Client: What is the target, and where does the antibody sit on it?

Consultant: It is a DUF3606 domain-containing protein from Mesorhizobium atlanticum. The site is mostly helical and rich in arginine and lysine, with hydrophobic patches between the charges.

Client: Here is the target sequence: MTEPGEGSSHGRIDDKQLVILLKQKTGISDAQARRLIKAVGRDRPSLLREARIIRARAQTSMSGRM

And the starting Fv: VH: QVQLVQSGAEVKKPGASVKVSCKASGYISEFDIFHWVRQAPGQGLEWMGRILFGTSFGKYAPRLQDRVTMTRDTSTSTVYMELSSLRSEDTAVYYCASEFDPDYYWGQGTTVTVSS VL: DVVMTQSPLSLPVTLGQPASISCKSSQSLVKSDIVSSLNWFQQRPGQSPRRLIYQISNRAPGVPDRFSGSGSGTDFTLKISRVEAEDVGVYYCLQDLGEEELFGQGTRLEIK

Folding the sequences together gives this model.
């Protein structure tokens, strides 16, 4: 039995594409993106939100030390 | 090399809550994942949940999600697990573990005894 | 509901002989080439667990090469090519299902 949904790019998210999206949108590394997907799951809005929270705190931490 | 040191043994009554701490030595990444796993006497391992250290975003075992909360304090490199509405079947050794492939480290375990 | 089943639950082995432990999922695992999907852990008597294998077949740091993992889909295997006395303990598989992770029941390995 063939899975018709496998041919629909709108219905499924490839993990490699999620990694690329996260790197492009938030600047995190490949390894960091993979761990984020593990921790959060595959929901794009949630992944972007969590990555942005971490990036904002890293910028605040760097500023606080300066 | 990361070491995880957990808080001491606890004795609780049914209906109470317990909060176990897990302090990591040295620097840990905001992208590290921390797990909590418990083991009842003579039984196997039971996964309770995990959190992303940087944000506290967590996933919890469905059987426990109504009673478990996992948090962390980045300034002390410490993660916490709190289990409420304790029952006698919650008597177990509670482990924290950190995951950053290829590395996976375990704490020494914290015995929680729930007895009336 | 997904169930993780290990077999055998008790595995007596003669020193120097091979051992094989099976872990089966009632549903096919989520395929991911970028995150860990199945891990194996060892718990020696009186100790915390330690990871032996991650992502089905990668040995964790410091794990002897007599340990190997394999499998796909619903069927996974941990093999010990030649059992040593220090291998006594309980072995667990852990499957990442995305929304939760599930341990197998454990396999107790003993020297007979």
């Amino acid at each position: 039995m063939t899975e018709p949904g496998e041919g629909s790019s709108h219905g499924r998210i490839d993990d490699k594409q999620l990694v690329i999206l996260l790197k492009q949108k938030t600047g995190i590394s490949d390894a960091q993106a993979r761990r984020l997907i593990k921790a959060v799951g595959r929901d794009r809005p949630s992944l972007l939100r969590e990555a942005r929270i971490i990036r904002a705190r890293a910028q605040t931490s760097m500023s606080g030390r300066m | 090399q990361v070491q995880l040191v957990q808080s001491g043994a606890e004795v609780k009554k049914p209906g109470a809550s317990v909060k176990v701490s897990c302090k990591a030595s040295g620097y840990i990444s905001e992208f590290d994942i921390f797990h909590w796993v418990r083991q009842a006497p003579g039984q196997g391992l039971e996964w309770m949940g995990r959190i992303l250290f940087g944000t506290s975003f967590g996933k919890y075992a469905p059987r426990l999600q109504d009673r478990v909360t996992m948090t962390r304090d980045t300034s002390t490199s410490t993660v916490y697990m709190e289990l409420s509405s304790l029952r006698s079947e919650d008597t177990a050794v509670y482990y924290c573990a950190s995951e950053f492939d290829p590395d996976y480290y375990w704490g020494q375990g914290t015995t929680v005894t729930v007895s009336s | 509901d997904v169930v993780m089943t290990q077999s055998p639950l008790s595995l007596p082995v003669t020193l120097g002989q091979p051992a094989s432990i099976s872990c089966k999922s009632s549903q096919s695992l989520v395929k991911s080439d970028i995150v860990s999907s199945l891990n194996w852990f060892q718990q020696r008597p009186g100790q915390s667990p330690r990871r032996l294998i991650y992502q089905i077949s990668n040995r964790a740091p410091g794990v002897p090469d007599r340990f190997s993992g394999s499998g796909s889909g619903t069927d996974f295997t941990l093999k010990i090519s030649r059992v040593e006395a220090e291998d006594v303990g309980v072995y667990y598989c852990l499957q990442d299902l995305g929304e939760e992770e599930l341990f197998g029941q454990g396999t107790r390995l003993e020297i007979k």

How should I read your answers?

Consultant: Every structure and binding effect here is computed, not measured. Numbering is sequential along each chain. Binder residues carry VH or VL; unprefixed residues are the target's.

Client: Does the VH G54N variant show enhanced affinity over the starting design?

Consultant: No, predicted affinity is greatly diminished. VH G54, in CDR-H2, hydrogen-bonds to R57 through its backbone. Asparagine yields no reliable pose, perhaps because this spot has little room for a side chain.

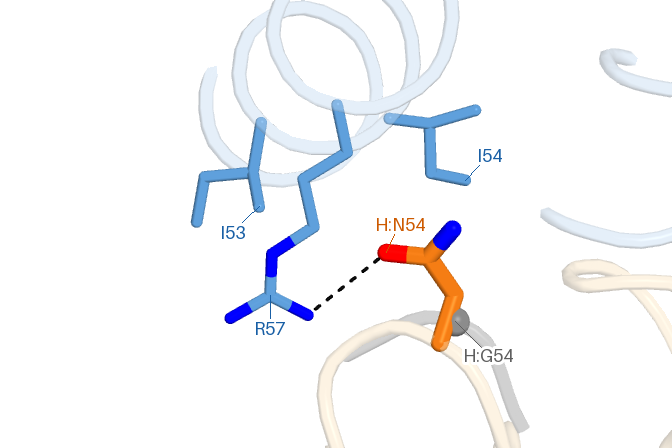
VH G54N beside I53, I54 and R57, with the old side chain gray, the new one orange and target residues blue. Only one of the repeated predictions is pictured each time, with dashes for its possible hydrogen bonds; the discussion ignores those that don't recur across predictions.

Client: Does combining VH E30L, G54D and T55R with VL D33S lose or gain affinity?

Consultant: It loses a great deal of predicted affinity. Originally, VH E30 forms a salt bridge with R57, and VH T55 hydrogen-bonds to E50. Leucine cannot keep that bridge, but with four changes and no dependable pose, the cause stays open.

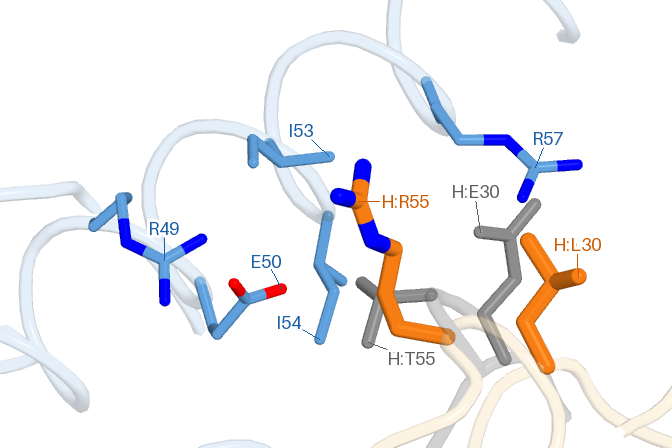
VH T55R and E30L with R49, E50, I53, I54 and R57.

Client: Is it true that VH I33M would leave binding unaffected?

Consultant: No, modelled binding drops. This CDR-H1 isoleucine rests against R35, K38 and A39, while methionine touches only A39. A long, unbranched side chain probably fits this surface less well.

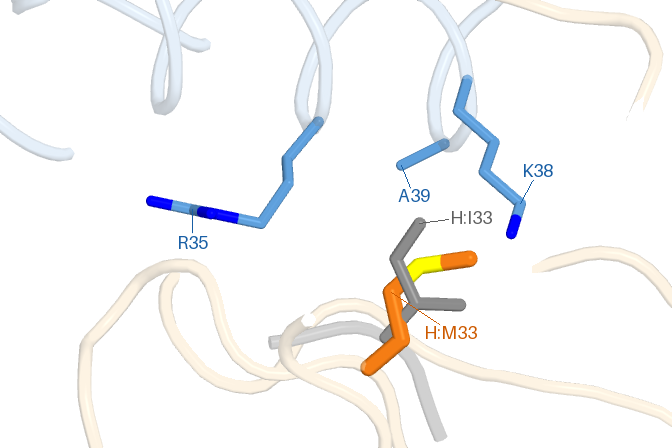
VH I33M with R35, K38 and A39.

Client: Should VH L52F be considered a downgrade from the running best?

Consultant: Yes, a large predicted downgrade. The CDR-H2 leucine contacts A39, and phenylalanine also reaches L36 and I54. Those added contacts don't explain the loss, though the ring may crowd the interface.

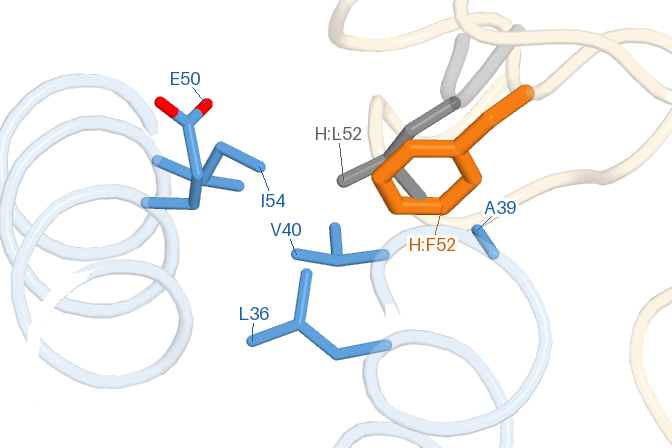
VH L52F with L36, A39, V40, E50 and I54.

Client: Would VH F31L and G54S with VL S32E and D33F bind any differently?

Consultant: Yes, more weakly in the model. The pose moves, and VH L31 trades the ring's contacts with I28, L36 and I54 for A31 and R35. VH S54 keeps the backbone bond to R57. In CDR-L1, VL E32 pairs with R12, and VL F33 meets I13 and R42. No single change can be blamed.

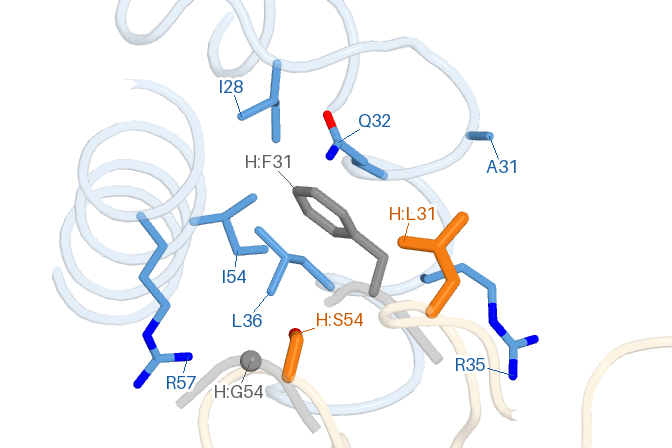
VH F31L and G54S with I28, A31, Q32, R35, L36, I54 and R57.

Client: Does VL G98E show enhanced affinity over the running best?

Consultant: Yes, predicted affinity is enhanced, making this the running best. The CDR-L3 glycine makes no lasting contact, whereas glutamate lies against G41 and R42 and hydrogen-bonds to the R42 backbone. An acid long enough to reach this loop plausibly suits its positive charge.

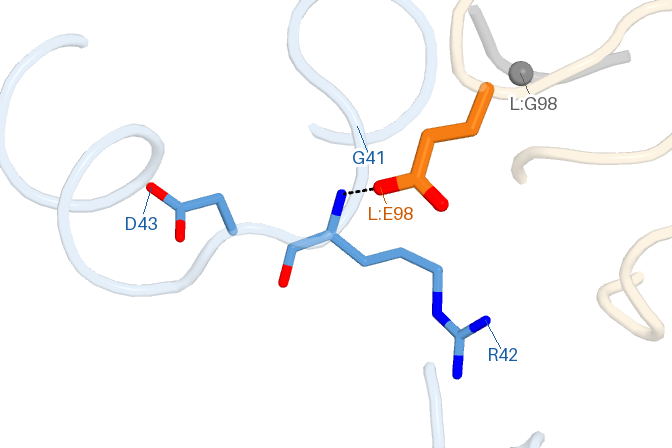
VL G98E with G41, R42 and D43.

Client: Does VH F31V lose or gain affinity?

Consultant: It loses predicted affinity. The CDR-H1 phenylalanine spans I28, Q32, R35, L36 and I54, but valine keeps only Q32 and R35. It seems too short to reach the hydrophobic patch.

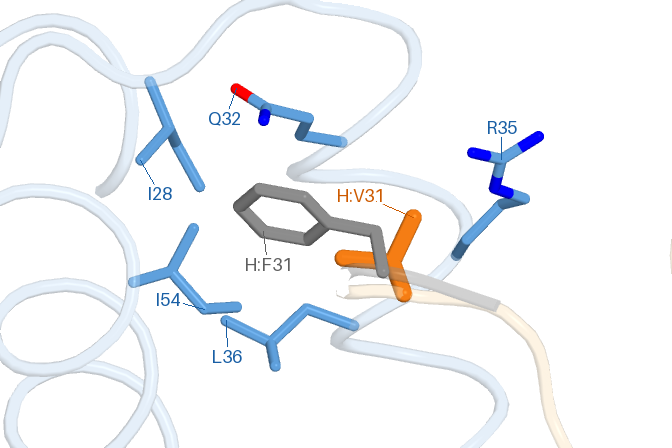
VH F31V with I28, Q32, R35, L36 and I54.

Client: Would VH E30D and I33T with VL V35T and D96S leave binding unaffected?

Consultant: No, computed binding rises, and all four changes carry forward. VH D30 preserves the R57 salt bridge. VH T33 swaps packing against K38 and A39 for a hydrogen bond to R35, which also gains a salt bridge from VH E99. VL T35 adds R42 to its I37 contact, while VL position 96 only grazes K38 either way. Better polar pairing may help, but the credit belongs to the set.

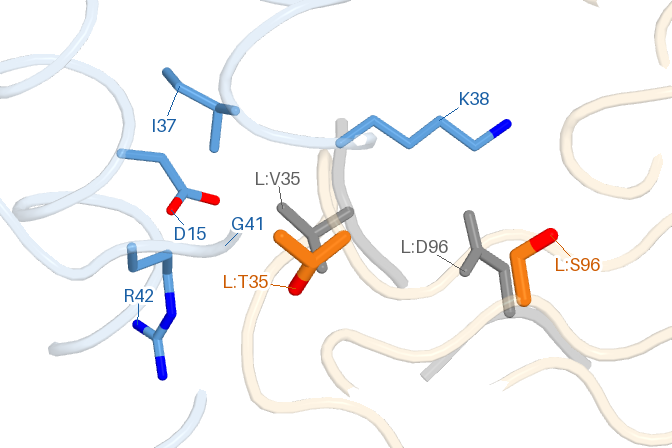
VL V35T and D96S with D15, I37, K38, G41 and R42.

Client: Is VH F57G with F100Y a downgrade?

Consultant: No, essentially a lateral move in the predictions, so the running best stands. Glycine gives up most of the ring's contact with V40 and E50. In CDR-H3, tyrosine keeps R35 but loses A31. New contacts from VH R50 and L52 to A39 may compensate.

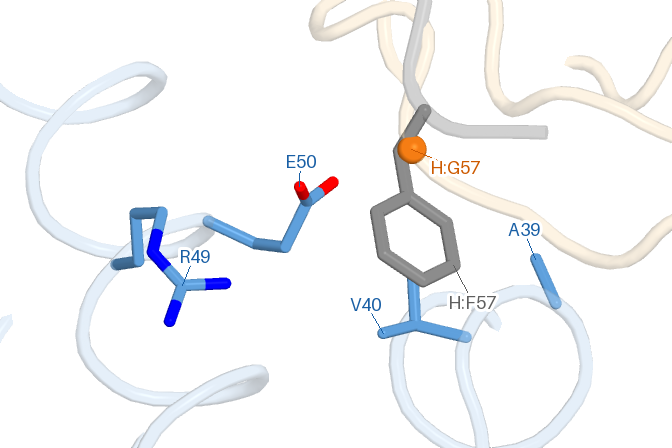
VH F57G with A39, V40, R49 and E50.

Client: Would VH T55F with VL V30Q bind any differently?

Consultant: Yes, far more weakly by prediction. Threonine hydrogen-bonds to E50 while nestling against I53 and I54. Phenylalanine reaches L36 but loses that bond and I53. VL V30 only brushes R12, and glutamine makes no stable contact. I suspect the VH change, though it isn't isolated.

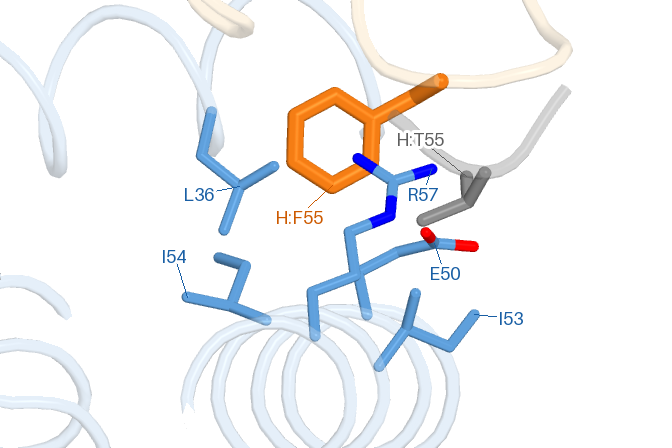
VH T55F with L36, E50, I53, I54 and R57.

Client: Does VH K59P show enhanced affinity?

Consultant: No, computed affinity is sharply diminished. The lysine only skims A39 and V40, and proline skims A39. However, VH T33 and E99 both lose their bonds to R35. Proline may distort the backbone beside CDR-H2 and unsettle its neighbors.

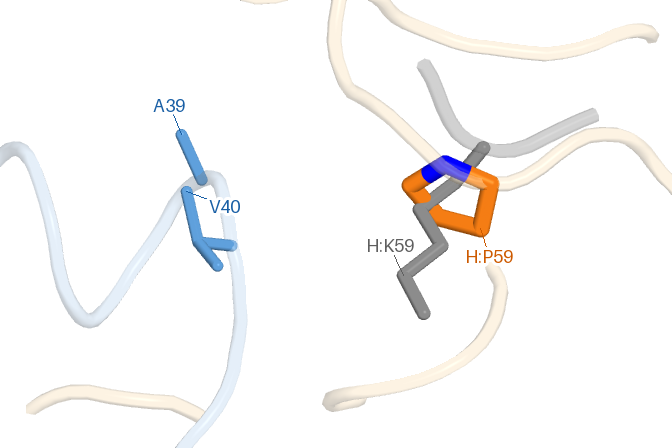
VH K59P with A39 and V40.

Client: Do VH F31Y, T55E and F57L with VL T35Q lose or gain affinity?

Consultant: Together they lose predicted affinity heavily. All four original residues touch the target, and the variant has no trustworthy pose. Glutamate near E50 could be repelled, and tyrosine's hydroxyl could disfavor the patch at L36, but both are conjecture.

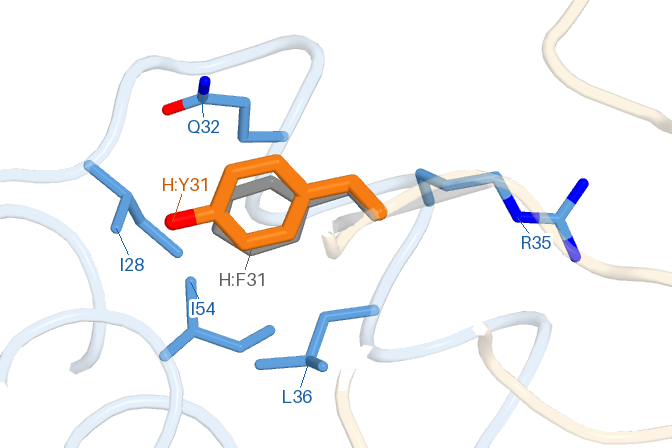
VH F31Y laid onto the earlier design's pose, with I28, Q32, R35, L36 and I54.

Client: Is it true that VH T55R alone would leave binding unaffected?

Consultant: No, modelled binding drops steeply. Arginine still contacts E50, I53 and I54, and replaces threonine's hydrogen bond with a salt bridge to E50. Elsewhere, VH R50 loses its bond to A39 and framework VH T74 lets go of R57. Every larger residue tried here accompanies a large loss, suggesting that fit outweighs charge pairing.

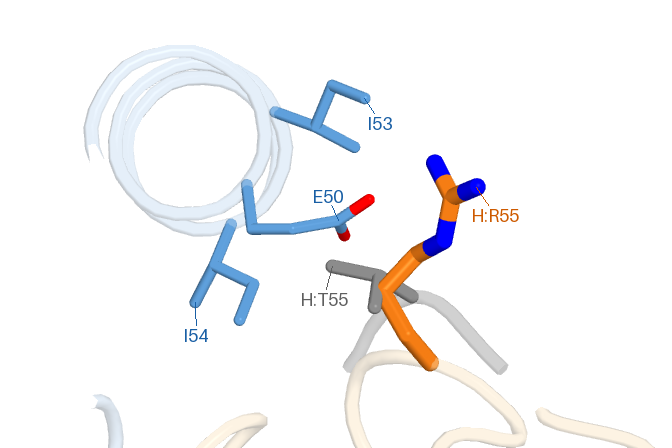
VH T55R with E50, I53 and I54.

Client: Is VH G54L with VL I34L a downgrade?

Consultant: Yes, a large one in the predictions. VH L54 presses against I54 and R57, which the glycine now hardly touches. VL L34 keeps D15, R34 and I37 and adds a backbone bond to D15, but loses K38. Either could contribute, though crowding at VH 54 would fit the asparagine result.

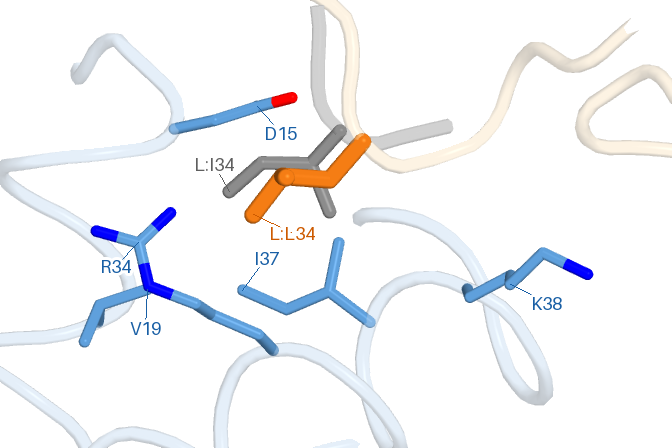
VL I34L with D15, V19, R34, I37 and K38.

Client: Would VH F31L with S56G bind any differently?

Consultant: Yes, more strongly by prediction, and both changes are kept. Leucine loses I28 but holds Q32, R35, L36 and I54, unlike in the earlier, shifted pose. VH D101 gains a backbone bond to R35, while VH T33 loses its bond there. Neither residue at VH 56 makes steady contact, though glycine may relax the loop. The two effects can't be separated.

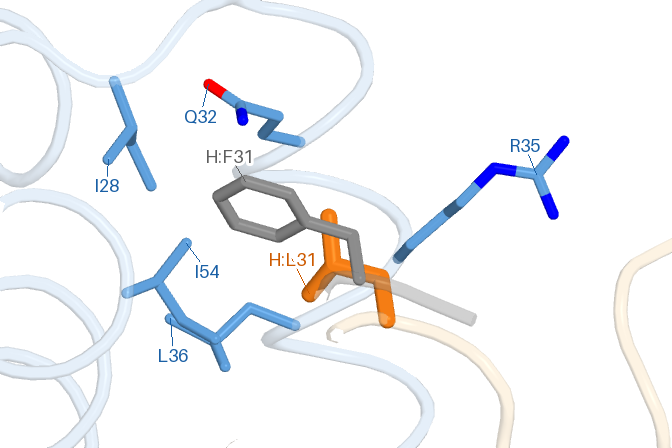
VH F31L with I28, Q32, R35, L36 and I54.

Client: Which design is best overall?

Consultant: That one, with a confidently modelled interface and far better predicted binding than the start. It carries VH E30D, F31L, I33T and S56G, and VL V35T, D96S and G98E.

Its sequence is: VH: QVQLVQSGAEVKKPGASVKVSCKASGYISDLDTFHWVRQAPGQGLEWMGRILFGTGFGKYAPRLQDRVTMTRDTSTSTVYMELSSLRSEDTAVYYCASEFDPDYYWGQGTTVTVSS VL: DVVMTQSPLSLPVTLGQPASISCKSSQSLVKSDITSSLNWFQQRPGQSPRRLIYQISNRAPGVPDRFSGSGSGTDFTLKISRVEAEDVGVYYCLQSLEEEELFGQGTRLEIK

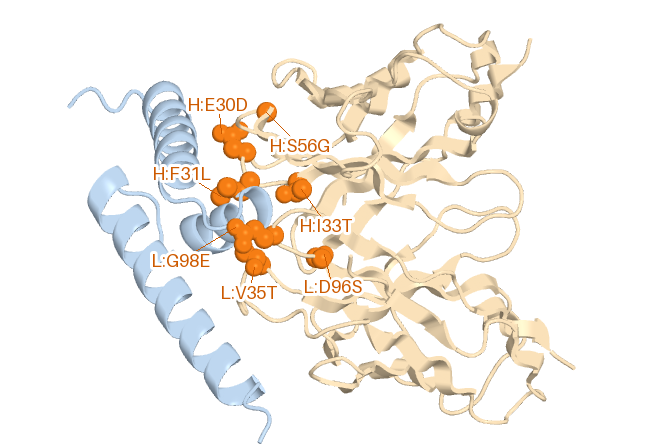
The final complex, with the target pale blue, the binder pale orange and side chains that differ from the start as orange spheres.

Client: What does this target want from a binder?

Consultant: The predictions favor acids facing its basic residues: VH D30 at R57, VH E99 and D101 at K38, VL D33 at R12, and VL E98 at R42. Only the last was isolated as a gain.

They also favor well-fitted hydrophobic contacts: leucine or phenylalanine at VH 31 reaching L36 and I54, and VL I34 against R34, I37 and K38. CDR-H2 does best staying compact, with glycine at VH 54 near R57 and threonine at VH 55 bonding to E50. VH 57 and 100 appear more tolerant.

They disfavor added bulk at VH 52, 54 and 55, valine at VH 31, methionine at VH 33 and proline at VH 59. An extra contact or salt bridge seems to pay only where the side chain fits.